Reading a minibinder interface, edit by edit

The starting design is a 73-residue minibinder that lays its second helix across a ParB/Sulfiredoxin domain-containing protein from Pseudonocardiaceae, possibly a single domain of that protein. All structures and effects on binding described here are predicted by computation, and none is measured.

Target sequence: MVDRVDALIEHATGIFNAPNSVVDRDKYAALMSDMAERGWQGPPLLVDGENAFTGSHRIAAVSDLWNRERITVEIPYVQVADLCAEFDIDFDALVEDWVAGSGDMLDLSDRLTELLPAEVVAYLGMDLH

Starting binder sequence: QTLEEVLDYIRKNRIKSALLTIPYIEKEKVKRVPIALFKTKNTDEIPEAVFTLYVKTAREVLNIKMKVRAASN

The predicted pose of the binder on its target:
């Protein structure tokens, strides 16, 4: 399952819009230090265009390393439409149903985690609230 | 008003609570998608700012909601 996700990975040096703010400043400081030494560690971001579903602390760290230290970190990412196509999920239809229903971002995220294999959900960090 | 004007307003004013209405037309029916943002820090007051952004597709609604969420961070 994870090998099929990894086959979809693209790389960018651009900026992604993070889903959440950075709230754990100690975790964040450790992440920045580690990223400065070893680059991106962990799974790719899950994104739609430039908007991320995951990875708030890592997105912020990449931005801060560039702004403060001029260190460039390549960001591995997977487009949600490509992920859905790989696992036979019609993402356009899912979004249409979501708009017709609640339109709540948590409901969309929950629906994706229901439809994707549990191993994929865990790998991408989608089951963290 | 444009999406960028809305995003700039949210960032400049540190808006954490506002009503955003996204009229979306599917099969000749108008759907309104509200987004509630809360004011920065310990405020209970609902902001009076109201934004209206017209879109044609559900994917555009998703794009706007994700960008508005990021701007309020």
């Amino acid at each position: 399952m994870v090998d099929r996700v990894d086959a979809l990975i693209e790389h960018a040096t651009g900026i992604f819009n993070a889903p959440n703010s950075v709230v754990d400043r100690d975790k964040y400081a450790a992440l920045m230090s580690d990223m400065a030494e070893r680059g991106w560690q962990g799974p790719p971001l899950l994104v739609d265009g430039e908007n991320a579903f995951t990875g708030s602390h890592r997105i912020a760290a990449v931005s801060d390393l560039w702004n403060r230290e001029r260190i460039t970190v390549e960001i591995p990412y997977v487009q949600v439409a490509d992920l859905c196509a790989e696992f036979d999920i019609d993402f356009d239809a899912l979004v249409e149903d979501w708009v017709a229903g609640s339109g709540d971002m948590l409901d969309l995220s929950d629906r994706l985690t229901e439809l994707l294999p549990a191993e994929v959900v865990a790998y991408l960090g989608m089951d963290l609230h | 008003q444009t999406l960028e004007e809305v995003l700039d307003y949210i960032r400049k004013n540190r808006i954490k609570s506002a009503l955003l209405t996204i009229p979306y037309i599917e099969k000749e029916k108008v759907k309104r998608v509200p987004i509630a943002l809360f004011k920065t820090k310990n405020t209970d007051e609902i902001p009076e700012a109201v934004f209206t952004l017209y879109v044609k597709t559900a994917r555009e609604v998703l794009n706007i909601k994700m960008k508005v969420r990021a701007a309020s961070n």

Along that helix, binder Ala58, Val61 and Leu62 meet a largely hydrophobic target surface made of Phe91, Val95, Trp98, Val99, Met105 and Leu108. Binder Arg59 forms salt bridges with target Asp48 and Asp92. Farther along, the binder meets the target's loops around Asn17 to Ser21 and Glu50 to Phe53. Each candidate makes its edits on the running best, initially this design, and is compared with it.

The first candidate is R59Y/N63D/A70N, and its predicted affinity falls sharply. No reliable pose emerges, so only the old contacts can guide us. Tyrosine cannot supply the charge that Arg59 offers target Asp48 and Asp92. Aspartate replaces binder Asn63, which hydrogen-bonds to target Asn51, and may be unwelcome in this acidic neighbourhood. Asparagine adds bulk where Ala70 touches target Asn17.

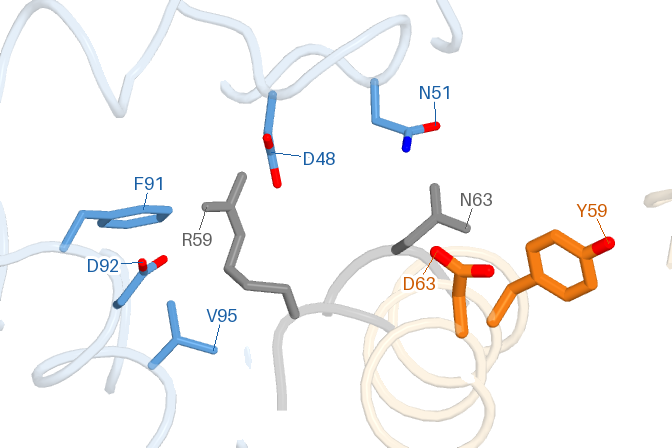
R59Y and N63D laid onto the earlier pose near target Asp48, Asn51 and Asp92, with old side chains gray, new ones orange and target residues blue. The close-ups each come from a single predicted structure, whose polar contacts are dashed; the discussion ignores those that don't recur across predictions.

V33A/M66L is much less likely to bind, by the model, which cannot place it with confidence. Binder Val33 only grazes target Val99, whereas Met66 rests against target Asn51, Phe53 and Met105. Branched leucine may fit poorly where flexible methionine lies, though trimming Val33 could also disturb the binder's fold.

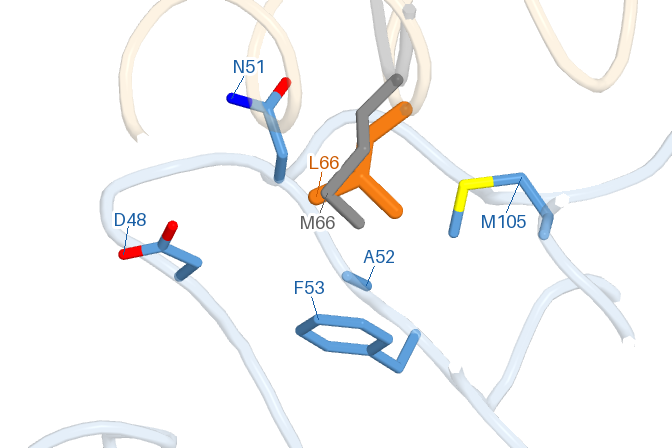
M66L beside target Asn51, Phe53 and Met105.

With K31Y/K65A/A70S, predicted affinity rises. On the binder's second strand, Tyr31 packs against target Val99, replacing the lysine's contacts with Ala100. Ala65 gives up a hydrogen bond to the backbone of target Gly103 and only brushes Trp98, while binder Val61 gains contact with that ring. Ser70 stays against target Asn17 and adds a hydrogen bond to the Ala18 backbone. Either the new packing or the new bond could help. All three edits are carried forward.

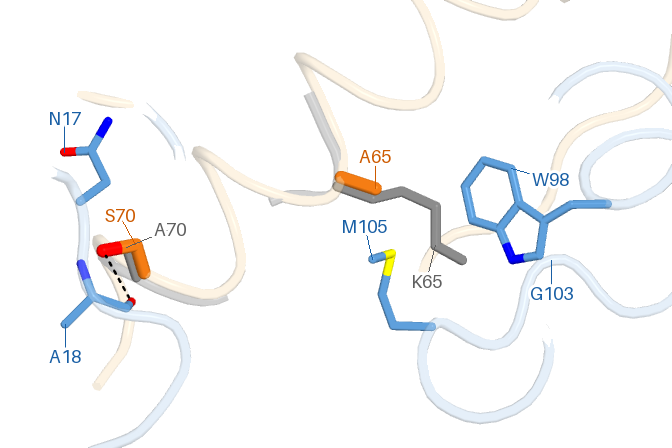
K65A and A70S with target Asn17, Ala18, Trp98 and Gly103.

Next comes Y31W/K67Y/S70A, which ranks lower. Trp31 reaches more of the target, packing against Trp98, Val99 and Gly103 and hydrogen-bonding to the Val99 backbone. On the helix, however, Tyr67 loses the lysine's salt bridge to target Glu50, and Ala70 loses the bond to Ala18. These polar losses plausibly outweigh the larger ring's packing.

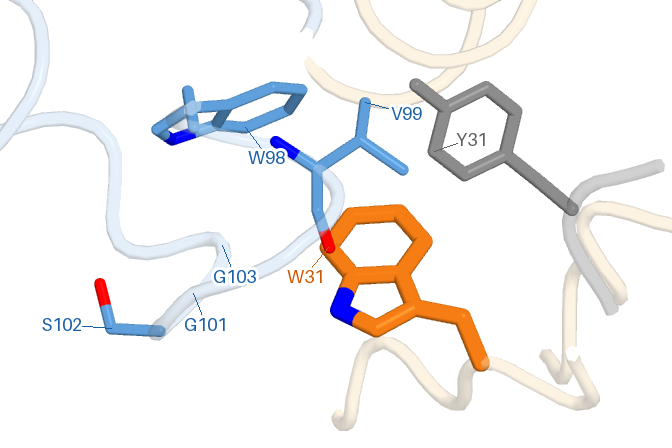
Y31W near target Trp98, Val99 and Gly103, with the old binder laid onto the new pose.

R59L/V61I/L62F is expected to reduce affinity greatly, and it yields no trustworthy pose. Binder Leu62 sits among target Phe91, Val95, Trp98, Met105 and Leu108, where a rigid ring may not fit. Isoleucine enlarges binder Val61 beside target Trp98 and Val99, and leucine removes the charge of Arg59.

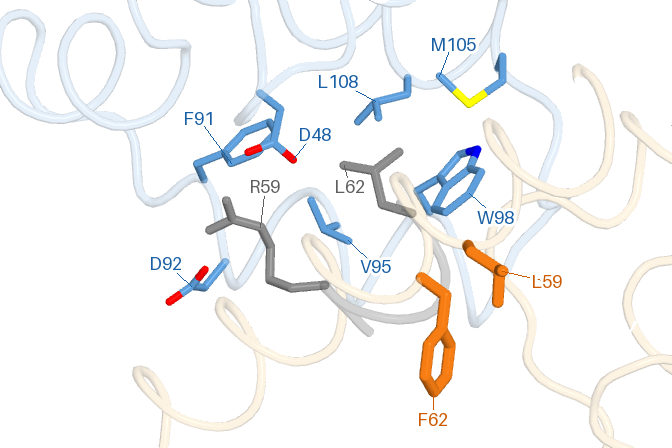
L62F and R59L laid onto the earlier pose among target Asp48, Phe91, Asp92 and Trp98.

For A58L/R59I, predicted affinity is far lower, again without a dependable pose. Binder Ala58 lies against target Val95, Glu96 and Val99, so leucine there could push the helix away. Isoleucine at binder position 59 cannot form the arginine's salt bridges.

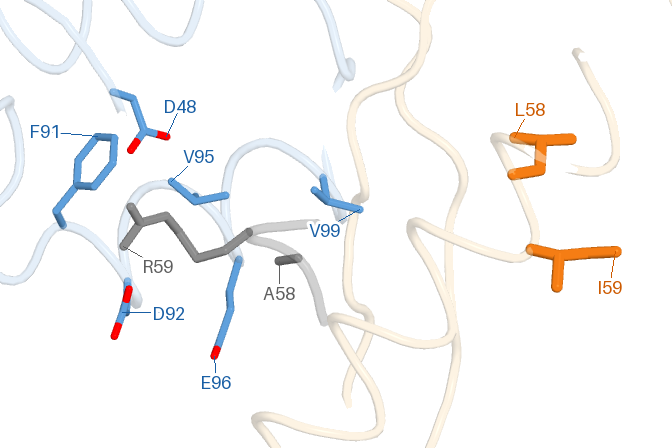
R59I and A58L laid onto the earlier pose by target Asp48, Asp92, Val95 and Val99.

P34D/E48F ranks higher. These binder positions lie on the second and third strands, and neither makes steady contact with the target before or after. Binder Arg69 gains packing against target Met105, but the contacts do not really explain the result. An effect on the binder's own fold is possible. Both edits join the running best.

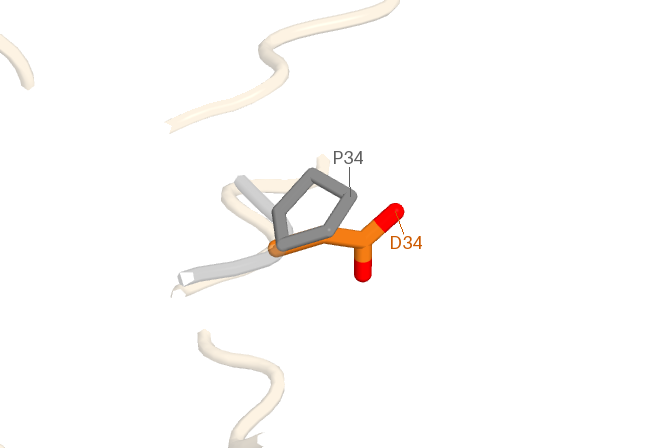
P34D, with no target residue close enough to be drawn.

Predicted affinity drops steeply with L62N/A65V/K67R. Asn62 hydrogen-bonds to target Asp48 but keeps only Trp98 from the leucine's hydrophobic surroundings. Val65 touches Trp98 as alanine does, and Arg67 leaves target Glu50 for Asn51. Binder Met66 and Arg69 also lose target Met105, and Val61 loses Trp98. A polar group in a greasy pocket is a likely cause, although the lost salt bridge may contribute.

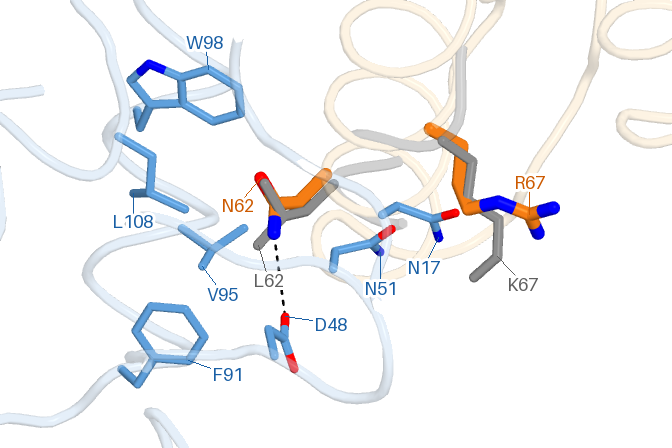
L62N and K67R with target Asp48, Asn51, Phe91 and Trp98.

R59H/R69F leaves predicted affinity about the same. His59 hydrogen-bonds to target Asp48, replacing the salt bridges and the packing on Phe91 and Val95. Phe69 keeps contact with target Met105 but drops the hydrogen bonds to Asn20 and the Pro19 backbone. Neither arginine is therefore indispensable in this combination, though the two edits could offset each other. The running best stays.

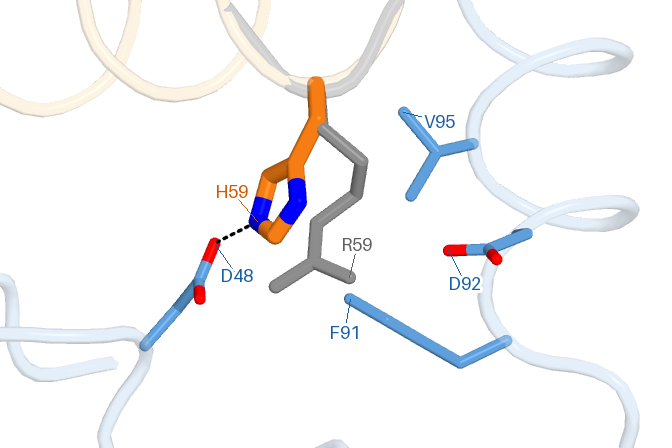
R59H beside target Asp48, Phe91, Asp92 and Val95.

A58G/R59M/V61A is less likely to bind, by the model. Gly58 trades alanine's packing for a backbone hydrogen bond to target Glu96. Met59 still lies against target Phe91 and Val95 but offers the aspartates no polar partner, and Ala61 loses Trp98 and scarcely reaches Val99. Thinner packing, lost charge and glycine's tendency to loosen helices could all play a part.

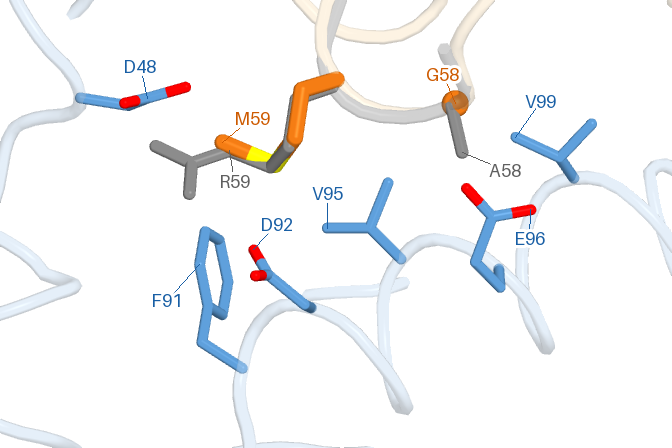
R59M and A58G with target Asp48, Asp92, Val95 and Glu96.

R59N/L62I ranks far lower, and its pose is too uncertain to read. Asparagine is polar but much shorter than binder Arg59, so it may not reach the target's aspartates. Isoleucine matches Leu62 in size but branches nearer the backbone, which may spoil the fit in the pocket.

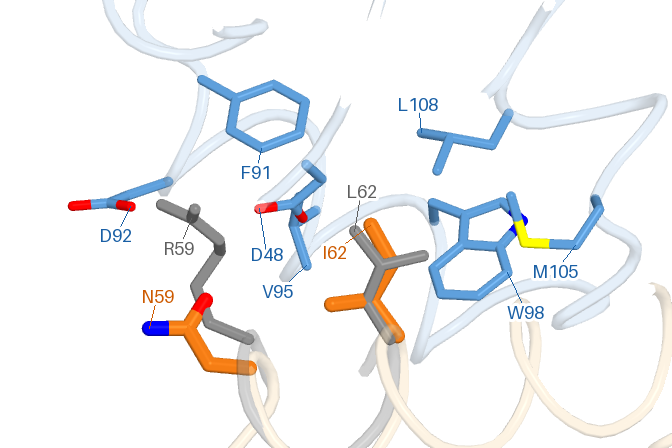
L62I and R59N near target Asp48, Asp92, Val95 and Trp98.

For R59F/L62Y/R69A, predicted affinity falls a long way. Tyr62 keeps most of the leucine's neighbours, loses target Met105, reaches Phe53 and hydrogen-bonds to Asp48. Phe59 retains packing without salt bridges, and Ala69 gives up the arginine's hydrogen bonds. Meanwhile, binder Asn63 and Lys67 lose their links to target Asn51 and Glu50. The bulky rings may shift the helix, so a well-connected new residue need not mean a better interface.

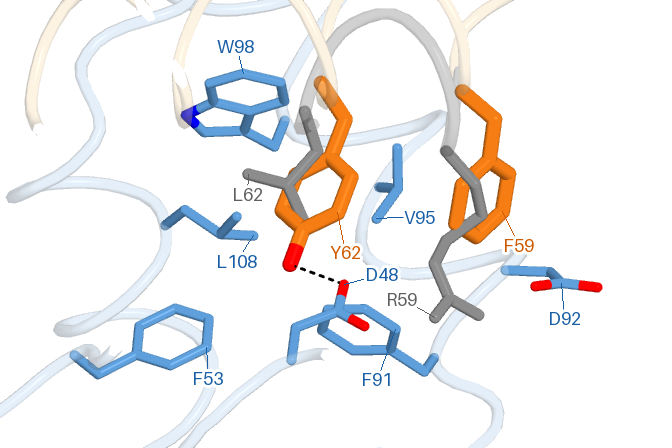
L62Y and R59F among target Asp48, Phe53, Phe91 and Trp98.

R69L/N73F ranks level with the running best and is not kept. Leu69 loses the hydrogen bonds to target Pro19 and Asn20 and hardly meets Met105. At the binder's tip, Phe73 adds target Pro19 to the existing contacts with Asn20 and Ser21. Either the changes cancel or this end is tolerant.

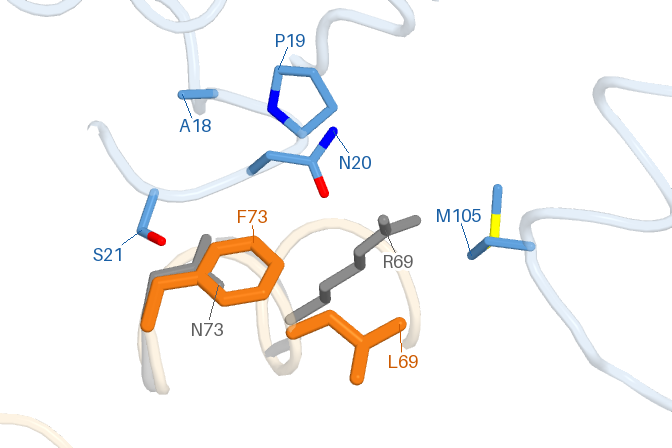
N73F and R69L with target Pro19, Asn20, Ser21 and Met105.

R59P/V61I is expected to reduce affinity severely, and no convincing pose is found. Proline removes the salt bridges of binder Arg59 and lacks the backbone NH that a helix uses, so it may distort the helix at the interface. The effect of the larger Ile61, facing target Trp98 and Val99, cannot be separated from this.

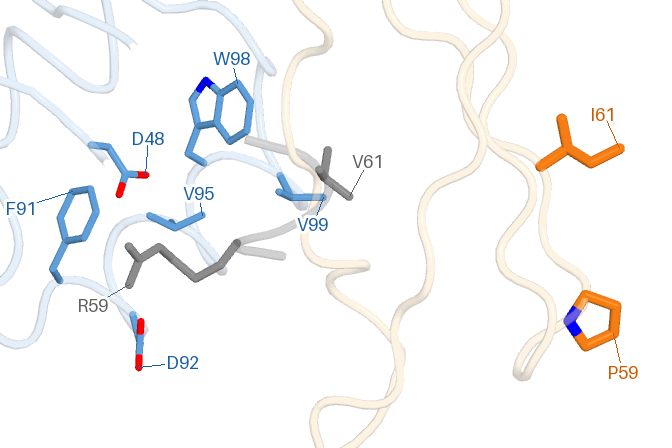
R59P and V61I laid onto the earlier pose near target Asp48, Asp92, Trp98 and Val99.

With N42D/S72L, predicted affinity is essentially unchanged. Neither binder position, one in a loop and one at the helix end, holds steadily to the target in either form. Binder Asn73 gains hydrogen bonds to the backbone of target Ala18 and Asn20, without evident benefit, and the edits are dropped.

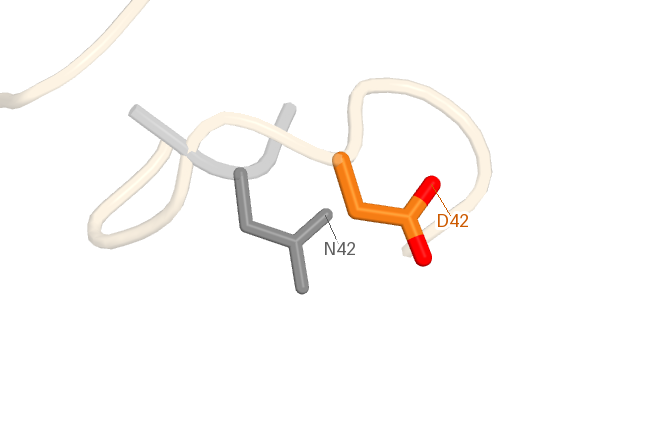
N42D, with no target residue near enough to show.

Y9F/P23N also ranks about the same. Binder position 9 is in the first helix and position 23 in a loop. Neither the old nor the new side chains keep contact with the target, which fits the neutral result.

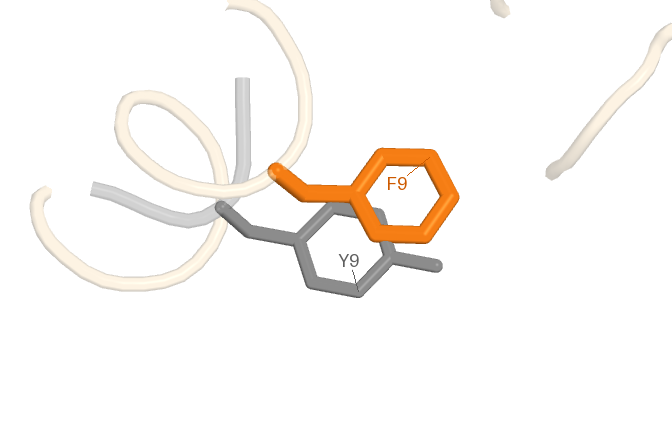
Y9F, with no target residue within drawing range.

The overall best carries K31Y/P34D/E48F/K65A/A70S. Its predicted affinity is far higher than the starting design's, and its interface is modelled with confidence.

Final binder sequence: QTLEEVLDYIRKNRIKSALLTIPYIEKEKVYRVDIALFKTKNTDEIPFAVFTLYVKTAREVLNIAMKVRSASN

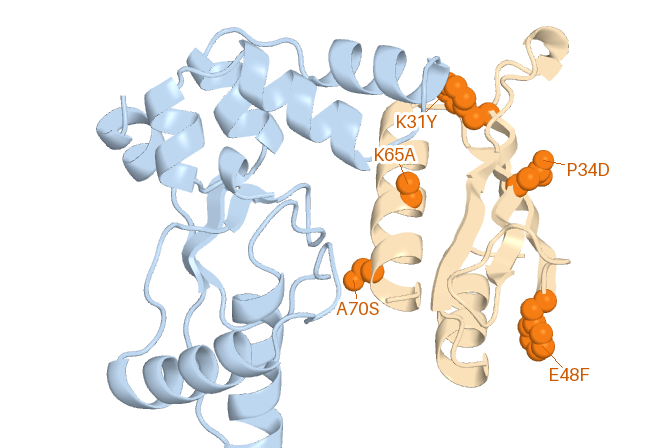
The final complex, with the target pale blue, the binder pale orange and side chains that differ from the start as orange spheres.

The predictions favor a helix that fits closely against the target's hydrophobic surface, with binder Leu62 in the pocket, small Ala58 and Val61 beside it, and flexible Met66 against target Phe53 and Met105. Around this core they favor Arg59 facing target Asp48 and Asp92, with histidine tolerated in one combination, Asn63 bonding to Asn51, and Lys67 paired with Glu50. Binder Tyr31, Ala65 and Ser70 are favored as a set, as are Asp34 and Phe48 away from the interface, while positions 69 and 73 appear more forgiving.

Since the edits always come in groups, the cautions are inferences. The predictions argue against aromatic, polar or differently branched replacements for binder Leu62, against resizing positions 58 and 61, against nonpolar residues or proline at 59, and against giving up the salt bridge to target Glu50.